User: The target is a DUF4440 domain-containing protein from Bacillales, and its site poses a mixed problem: greasy side chains sit among acidic and basic ones, so a binder must bury oil without stranding charge. The binder is a 74-residue minibinder.
Target sequence: MDNISLKEHLLQLEEELLKPDVRTSPEELSKRLADDFFEFGSSGNIFFKQDCLGEGGIGVRNMTLHDFEIHPLSENVVLTTYRLFDETKMVHTLRSSIWKRVNDLWQMFFHQGTPSSCTHISKEDTNYDG
Starting binder sequence: SLEDLMPPERASDELAEWLEVLEAAGSDDEDVQRLGRRSRRAARRFRRRGPGDRAARRELYRNYERLVDVFPDL

A model of the two together, with the target as the first chain:
């Protein structure tokens, strides 16, 4: 049994999806996405697994991941939430993914990004109860 | 706006990279193909006219934003 915590493991999986060699490989993407994966894009389009598997994959983006949290929904289903900073566009997006565990493998089932007005600020710095 | 945060030379490089991704995907969607052709024209015009040309810069950013939206946010 791997001694890495579930949070550390899912963070590793999320960060692997930011790597150019994974993002440009349909084979590597196919391993990491559930067969029924889908995404609500900020463009208003809905994307499916097949949309990620074209030659060239999903393109290279220069993004860093911040404020990673996991929210277990069941033994085999976890919501991840985080913030990505796109260093090319200089903007932040809030992200959520649903991961499912099938046969000891975690695959991404759902993804959604939402534009954020908060720039260069951690989630903890902007937490108000007000 | 993107124009305020992203230098036009960087936008030109990014547009060229995303055009390669679009070509590799091989879409047969006519709207996507038209966007590809328009984006290539915008890229050539920007390289010809340079970053000082306001109209060329505006077309560059517009096409970059539209092209990236063809792909997942993931």
């Amino acid at each position: 049994m791997d001694n890495i915590s579930l949070k550390e493991h899912l963070l590793q999986l999320e960060e692997e999806l930011l790597k150019p060699d994974v993002r440009t490989s349909p084979e590597e993407l196919s391993k990491r996405l559930a067969d029924d994966f889908f995404e609500f894009g900020s463009s208003g389009n809905i994307f499916f697994k097949q949309d990620c598997l074209g030659e060239g994959g999903i393109g290279v983006r220069n993004m860093t991941l911040h404020d990673f949290e996991i929210h277990p929904l069941s033994e085999n289903v976890v919501l991840t939430t985080y913030r990505l900073f796109d260093e090319t566009k200089m903007v932040h997006t809030l992200r959520s993914s649903i991961w499912k565990r099938v046969n000891d493998l975690w695959q991404m089932f759902f993804h959604q990004g939402t534009p954020s007005s908060c720039t260069h600020i951690s989630k903890e710095d902007t937490n108000y109860d007000g | 706006s993107l124009e305020d945060l992203m230098p036009p030379e960087r936008a030109s490089d990014e547009l060229a990279e995303w055009l390669e991704v679009l070509e590799a995907a091989g879409s047969d969607d006519e709207d996507v193909q038209r966007l590809g052709r328009r984006s290539r024209r915008a890229a050539r015009r920007f390289r010809r006219r340079g970053p000082g040309d306001r109209a060329a810069r505006r077309e560059l950013y517009r096409n970059y934003e539209r092209l990236v939206d063809v792909f997942p946010d993931l």
How does the binder meet this site, and what kind of evidence is there?

Advisor: Structures and binding effects alike come from a structure prediction model and its scoring of the interface; nothing is measured. In the starting model, the binder's C-terminal tail does much of the work. Leu74 packs against target Ile58, Met108 and His111, while its backbone hydrogen-bonds to Arg23 and Glu39. Asp73 bonds to Ser42, and Pro72 lies on Phe47 and Ile58. Helix 1 adds Trp18 over Ile58, Gly59 and Arg61, and the N-terminal loop sets Leu5 on Met90. This design is the first template.

User: Take Ala25 to Arg, Arg66 to Glu and Phe71 to Met together. Ala25, at the end of helix 1, only grazes target Glu55; Phe71, in the tail, lightly touches Phe47 and Arg61; Arg66, in helix 3, has no lasting contact. What happens?

Advisor: The variant scores below the template, which stays. Yet Arg25 gains side-chain hydrogen bonds to the backbone of target Asp51 and Gly57, and Met71 keeps the light contacts of Phe71. Glu66 still meets nothing, so the contacts don't explain the drop.

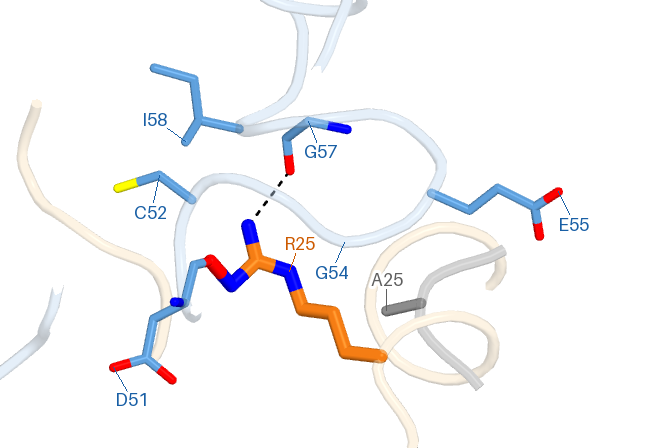
Ala25 to Arg near target Asp51, Glu55 and Gly57, with the old side chain gray, the new one orange and the target's residues blue. Each close-up shows one of several predicted models, with close polar atoms joined by dashes; the text follows the consensus of the predictions, so the two can differ.

User: Now keep Ala25 to Arg and Phe71 to Met, but leave Arg66 alone and add Val70 to Ala. Val70, in helix 3, lightly touches target Phe47.

Advisor: This variant is expected to be a stronger binder than the template, and all three substitutions carry forward. Arg25 now only brushes Asp51 and Gly54, and Ala70 and Met71 keep their predecessors' light contacts. Elsewhere, Pro72 reaches Cys52 and Leu74 reaches Leu33. The two variants differ only at 66 and 70, so either the glutamate costs something or the alanine helps; the model can't say which.

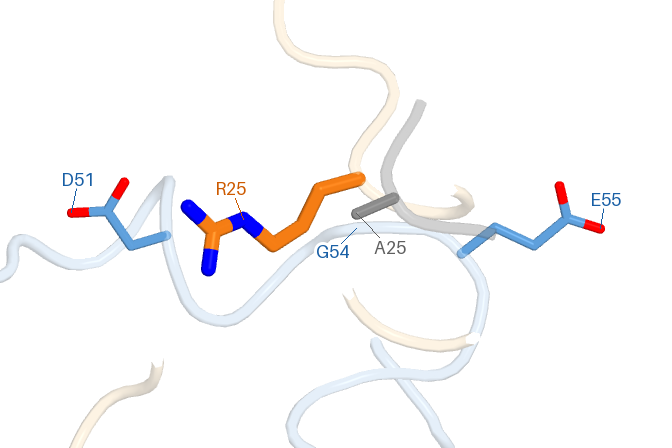
Ala25 to Arg beside target Asp51, Gly54 and Glu55.

User: On the new template, what about Glu14 to His, Trp18 to Tyr and Leu74 to Ser? Glu14 has no lasting contact, Trp18 packs against target Gly59, Arg61 and Thr88, and Leu74 sits among Leu33, Ile58, Met108 and His111.

Advisor: It scores far below the template, which is retained. The model finds no placement it trusts, so there are no new contacts to read. A likely contributor is Ser74: a small polar side chain can't fill a greasy pocket as leucine does. Tyr18 and His14 changed at the same time, though, so the blame is shared.

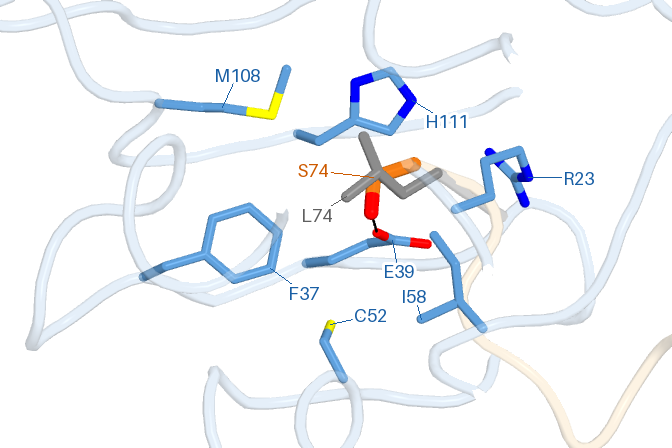
Leu74 to Ser among target Arg23, Phe37, Ile58, Met108 and His111.

User: Next come Leu5 to Lys, Arg25 to Pro and Met71 to Gly. Leu5 packs against target Met90, while Arg25 and Met71 make only light contacts.

Advisor: This one is expected to be a much weaker binder, and the template holds. The whole pose shifts. Lys5 loses Met90, Pro25 touches nothing lasting, and Gly71 keeps only a brush with Phe47. Trp18 also lets go of Arg61 and Thr88. Probably a charged lysine is a poor partner for the greasy Met90, but the three effects can't be separated.

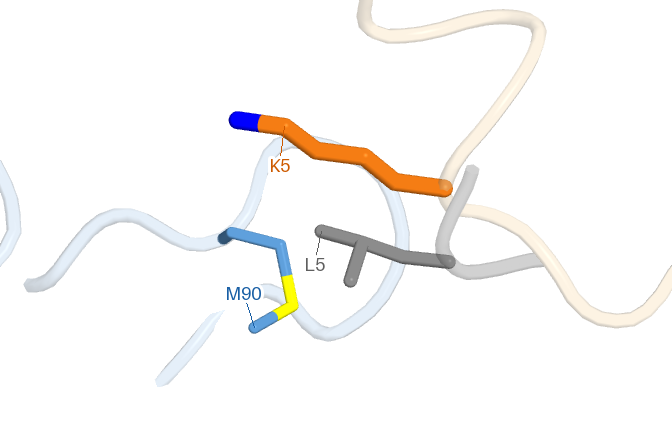
Leu5 to Lys near target Met90, with the old binder laid onto the new pose.

User: How do Ala24 to Lys, Asp69 to Glu and Leu74 to Tyr fare? Ala24 packs against target Glu55. Asp69, in helix 3, forms a salt bridge with Lys89 and backbone hydrogen bonds to Ser43 and Asn45.

Advisor: The variant falls far below the template, so nothing is adopted. Lys24 still lies on Glu55, but Glu69 loses the salt bridge and the bond to Ser43. Tyr74 keeps its backbone bonds to Arg23 and Glu39 and stays on Met108 and His111, yet it turns to target Glu14 and Leu17 and gives up Leu33 and Ile58. Tyrosine may simply be too bulky for leucine's place.

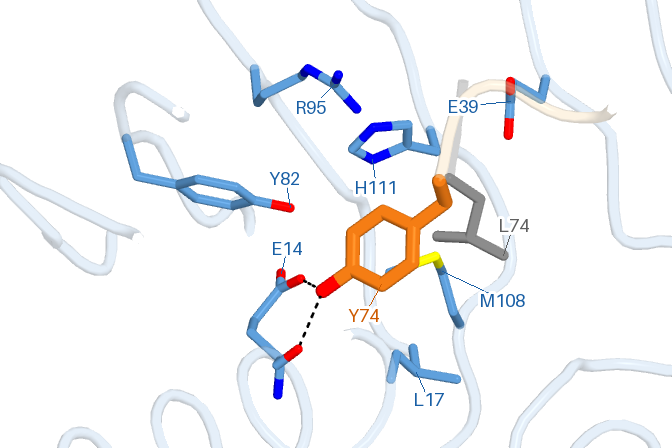
Leu74 to Tyr near target Glu14, Leu17, Met108 and His111.

User: Consider two positions away from the target: Ala11 to Val in helix 1 and Asn63 to Ser in helix 3.

Advisor: Neither old residue has a lasting target contact, and neither new one gains any. Even so, the variant scores far below the template, which remains. Contacts elsewhere are rearranged: Leu2 leaves Lys89, Arg10 loses its hydrogen bond to the backbone of Glu87, and Trp18 leaves Thr88. Why these substitutions would cause that, the contacts don't show.

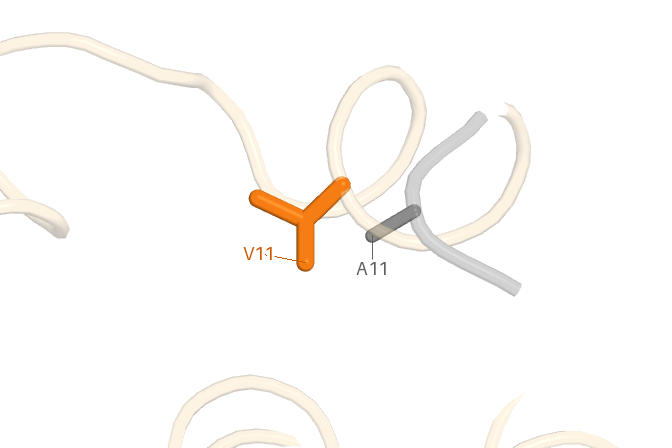
Ala11 to Val, with no target residue close enough to be drawn.

User: And Ser39 to Thr with Arg49 to Leu, both in helix 2 and both clear of the target?

Advisor: Again the predicted binding is much weaker, and the template is unchanged. Thr39 and Leu49 touch nothing on the target, but Arg10 loses Glu87, and both Trp18 and Tyr64 lose contacts with Thr88. The cause may lie within the binder itself, which these contacts don't describe.

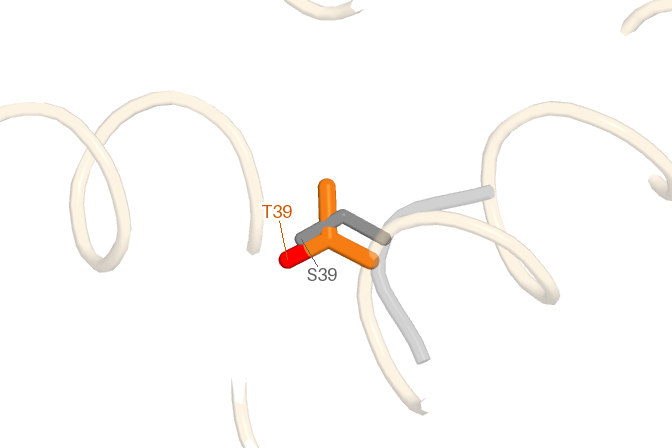
Ser39 to Thr, with no target residue close enough to be drawn.

User: Try Leu5 to Val and Leu74 to Ile. Leu5 packs against target Met90; Leu74 packs against Leu33, Ile58, Met108 and His111.

Advisor: The variant scores above the template and replaces it, with both substitutions kept. Val5 stays on Met90. Ile74 keeps its backbone bonds to Arg23 and Glu39, trades Met108 for Phe37, and holds Leu33, Ile58 and His111. Asp73 now also packs against Arg95. Both new side chains remain greasy, which suits their surroundings, but the gain can't be assigned to either one.

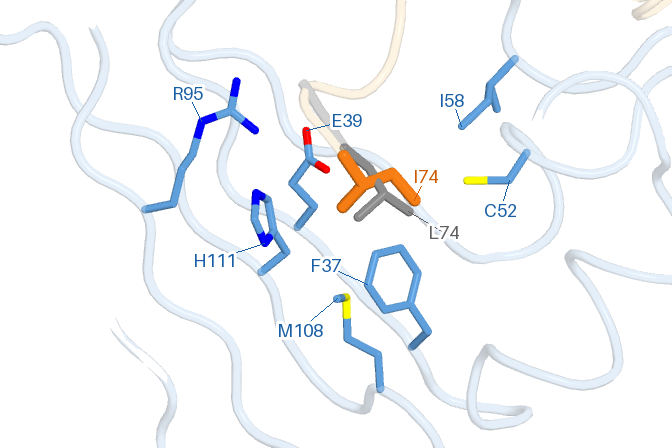
Leu74 to Ile near target Phe37, Ile58, Met108 and His111.

User: From there, Leu2 to Phe and Asp73 to Glu. Leu2 packs against target Lys89. Asp73 bonds to Ser42 and, through its backbone, to Glu39 and Arg95, though its charge sits close to Glu39.

Advisor: This variant is expected to be a weaker binder, and the template stands. Phe2 remains on Lys89. Glu73 keeps every hydrogen bond but no longer packs against Arg95, and Asp69 loses its backbone bond to Ser43. Glutamate keeps the charge while adding length, which may fit this tight spot less well; Phe2 could also contribute.

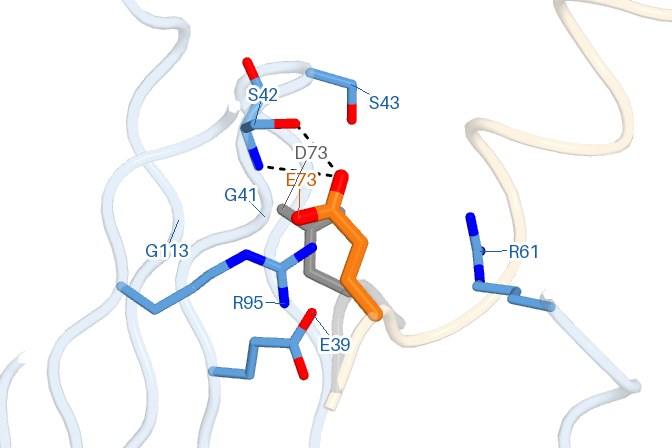
Asp73 to Glu near target Glu39, Ser42 and Arg95.

User: What if Ile74 goes back to Leu, alongside Gln33 to Arg in helix 2, where Gln33 touches nothing on the target?

Advisor: The pair scores below the template, so Ile74 and Gln33 stay. Arg33 finds no partner. Leu74 recovers Met108 but loses Phe37, and Val21 leaves Ile58. Leucine and isoleucine are equally greasy, so shape is the likelier difference at 74, if that position is responsible.

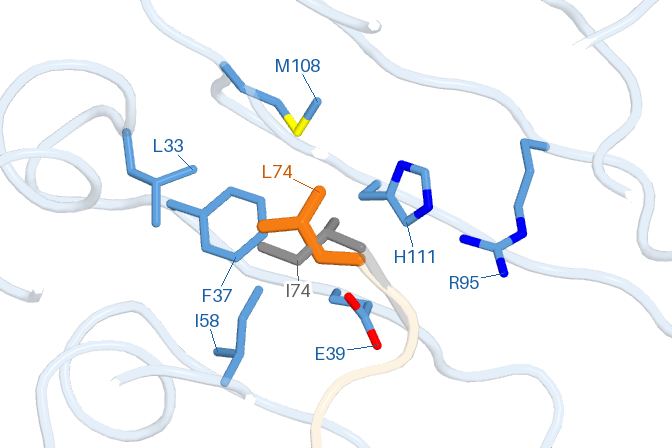
Ile74 to Leu near target Leu33, Phe37, Met108 and His111.

User: Now Val5 to Leu, Ser39 to Thr and Ile74 to Leu. Val5 rests on target Met90, and Ser39 is clear of the target.

Advisor: The computed result is far below the template, which is kept. Leu5 makes only light contact with Lys89, Met90 and Val91, and Leu74 again swaps Phe37 for Met108. Leu2 leaves Lys89, and Tyr64 no longer packs against Thr88. Thr39 meets nothing. Looser packing around Lys89 and Thr88 fits the drop, but no single substitution can be blamed.

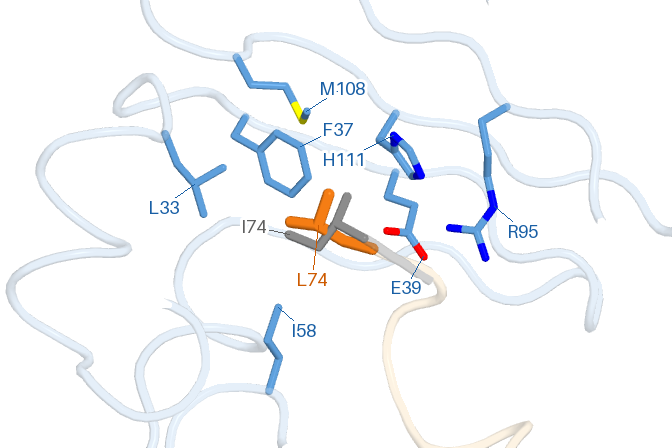
Ile74 to Leu near target Phe37, Ile58, Met108 and His111, from the variant with Leu5 and Thr39.

User: Then Arg10 to Asp, Val68 to Tyr and Ala70 to Ile. Arg10 hydrogen-bonds to the backbone of target Glu87, Val68 packs against Thr88 and Lys89, and Ala70 grazes Phe47.

Advisor: Predicted binding drops sharply, and the template survives. Asp10 makes no lasting contact. Tyr68 gains a hydrogen bond to Asp86 and packs against Arg61 and Lys89, but leaves Thr88; Ile70 only grazes Asn45 and Phe47. Trp18 and Tyr64 lose contacts with Thr88 too. One plausible cost is the swap of a long, positive arginine for a short, negative aspartate beside Glu87.

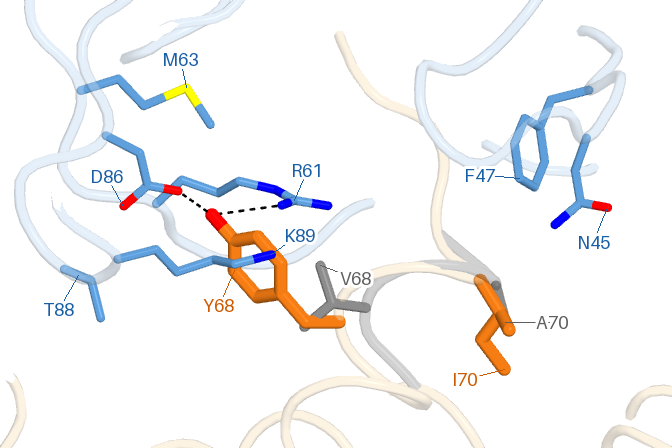
Val68 to Tyr and Ala70 to Ile near target Phe47, Arg61, Asp86 and Lys89.

User: How about Arg49 to Leu with Ile74 to Leu? Arg49 has no target contact, and Ile74 sits by Leu33, Phe37, Ile58 and His111.

Advisor: It is expected to be a weaker binder than the template, which stays in place. Leu49 still touches nothing. Leu74 gains Met108 and loses Phe37, while Val21 leaves Ile58 and Asp73 leaves Arg95. Less side-chain packing around the tail may matter, though Leu49 remains a possible cause.

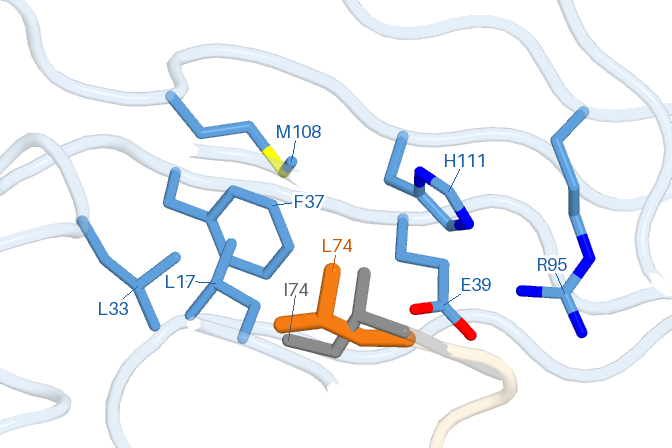
Ile74 to Leu near target Leu33, Phe37, Met108 and His111, from the variant with Leu49.

User: And Ala11 to Val, Ser39 to Thr and Ile74 to Leu, the first two being away from the target?

Advisor: The variant scores far below the template, and none of the three is adopted. Val11 and Thr39 stay out of contact. Leu74 packs against Ile58, Met108 and His111 but misses both Leu33 and Phe37, and the contacts from Val21 to Ile58 and from Asp73 to Arg95 go as well. Lost greasy contact at 74 is a reasonable partial explanation.

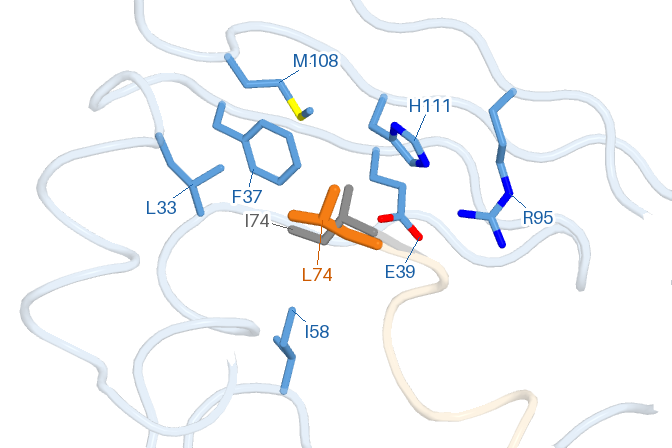
Ile74 to Leu near target Phe37, Ile58, Met108 and His111, from the variant with Val11 and Thr39.

User: Consider Gly36 to Ala in helix 2, Met71 to Phe and Ile74 to Leu. Gly36 has no target contact; Met71 lightly touches Phe47 and Arg61.

Advisor: This lands far below the template, which doesn't change. The model can't place the binder with confidence, so no new contacts can be read. Phe71 and Leu74 both occur in the starting design, which does have a readable pose, so Ala36 draws suspicion, but the trio isn't separated.

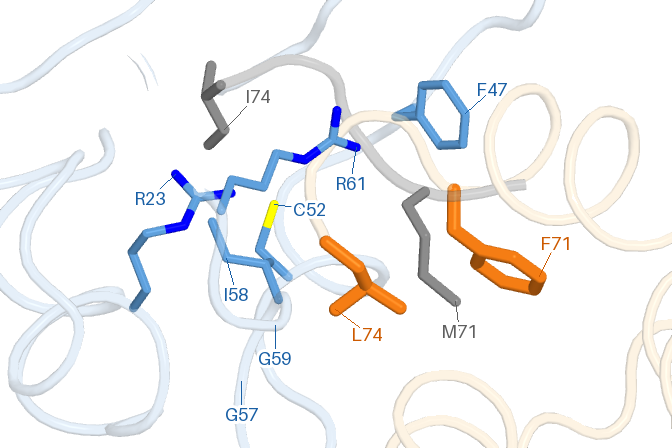
Met71 to Phe and Ile74 to Leu near target Phe47, Ile58 and Arg61, with the variant laid onto the earlier design's pose.

User: What of Val21 to Gln, Tyr64 to Ile and Met71 to Leu? Val21 packs against target Ile58 and Gly59, and Tyr64 both packs against Thr88 and hydrogen-bonds to its backbone.

Advisor: A much weaker binder is expected, and the template is left as it was. Gln21 gains a hydrogen bond to Arg61 but gives up Ile58. Ile64 loses all lasting contact, and Leu71 brushes the same two residues as Met71. Arg10 loses Glu87, and Trp18 leaves Gly59 and Thr88. Isoleucine has no side-chain group for tyrosine's hydrogen bond, a likely part of the loss.

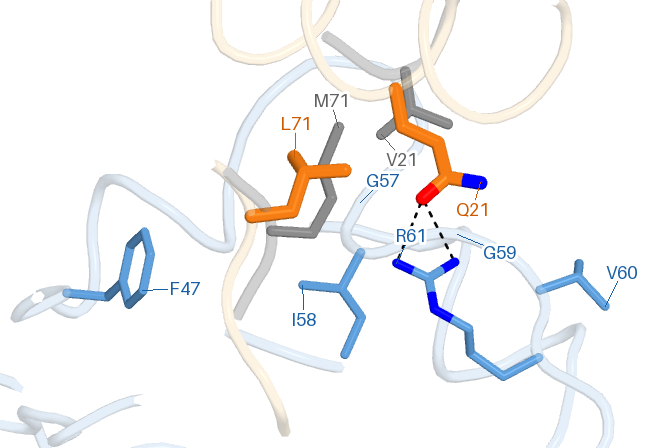
Val21 to Gln and Met71 to Leu near target Phe47, Ile58, Gly59 and Arg61.

User: Which design stands at the end, and what does this target want from a binder?

Advisor: The best is the template carrying Val5, Arg25, Ala70, Met71 and Ile74. It scores far above the starting design, with a confident predicted interface.
Final binder sequence: SLEDVMPPERASDELAEWLEVLEARGSDDEDVQRLGRRSRRAARRFRRRGPGDRAARRELYRNYERLVDAMPDI

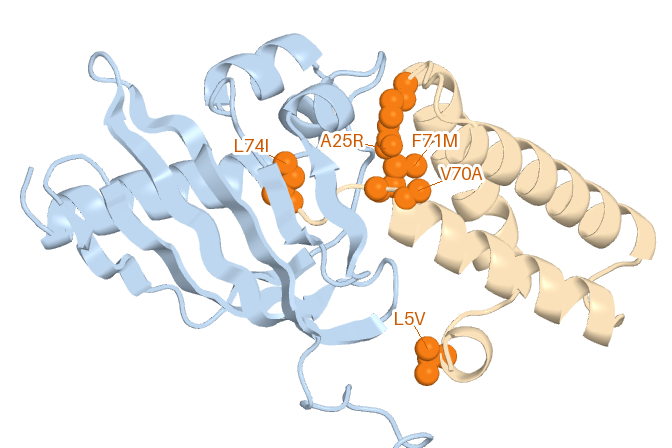
The whole final complex, with the target pale blue, the binder pale orange and the side chains that differ from the start as orange spheres.

The predictions favor a greasy, unbranched-by-charge tail end. At 74, an aliphatic side chain suits the pocket of Leu33, Phe37, Ile58 and His111. Isoleucine is in the best design; serine, tyrosine and the returns to leucine all appear in lower-scoring variants, though always with other substitutions. Before it, keep Pro72 on Phe47 and Cys52, and Asp73 for Ser42; glutamate at 73 offers no visible advantage.

Around Glu87 to Met90, the favored set is Arg10, Trp18, Tyr64, Val68 and Asp69, the last forming a salt bridge with Lys89. Position 5 wants a modest greasy side chain on Met90, not a lysine. At 21, valine covers Ile58 and Gly59, and glutamine shows no benefit.

Lighter contacts teach less. Arg25, Ala70 and Met71 arrive together in a better variant, so their separate worth is unknown. Finally, be wary of substitutions that never touch the target: those tried at 11, 33, 36, 39, 49, 63 and 66 occur only in lower-scoring variants, for reasons the contacts leave open.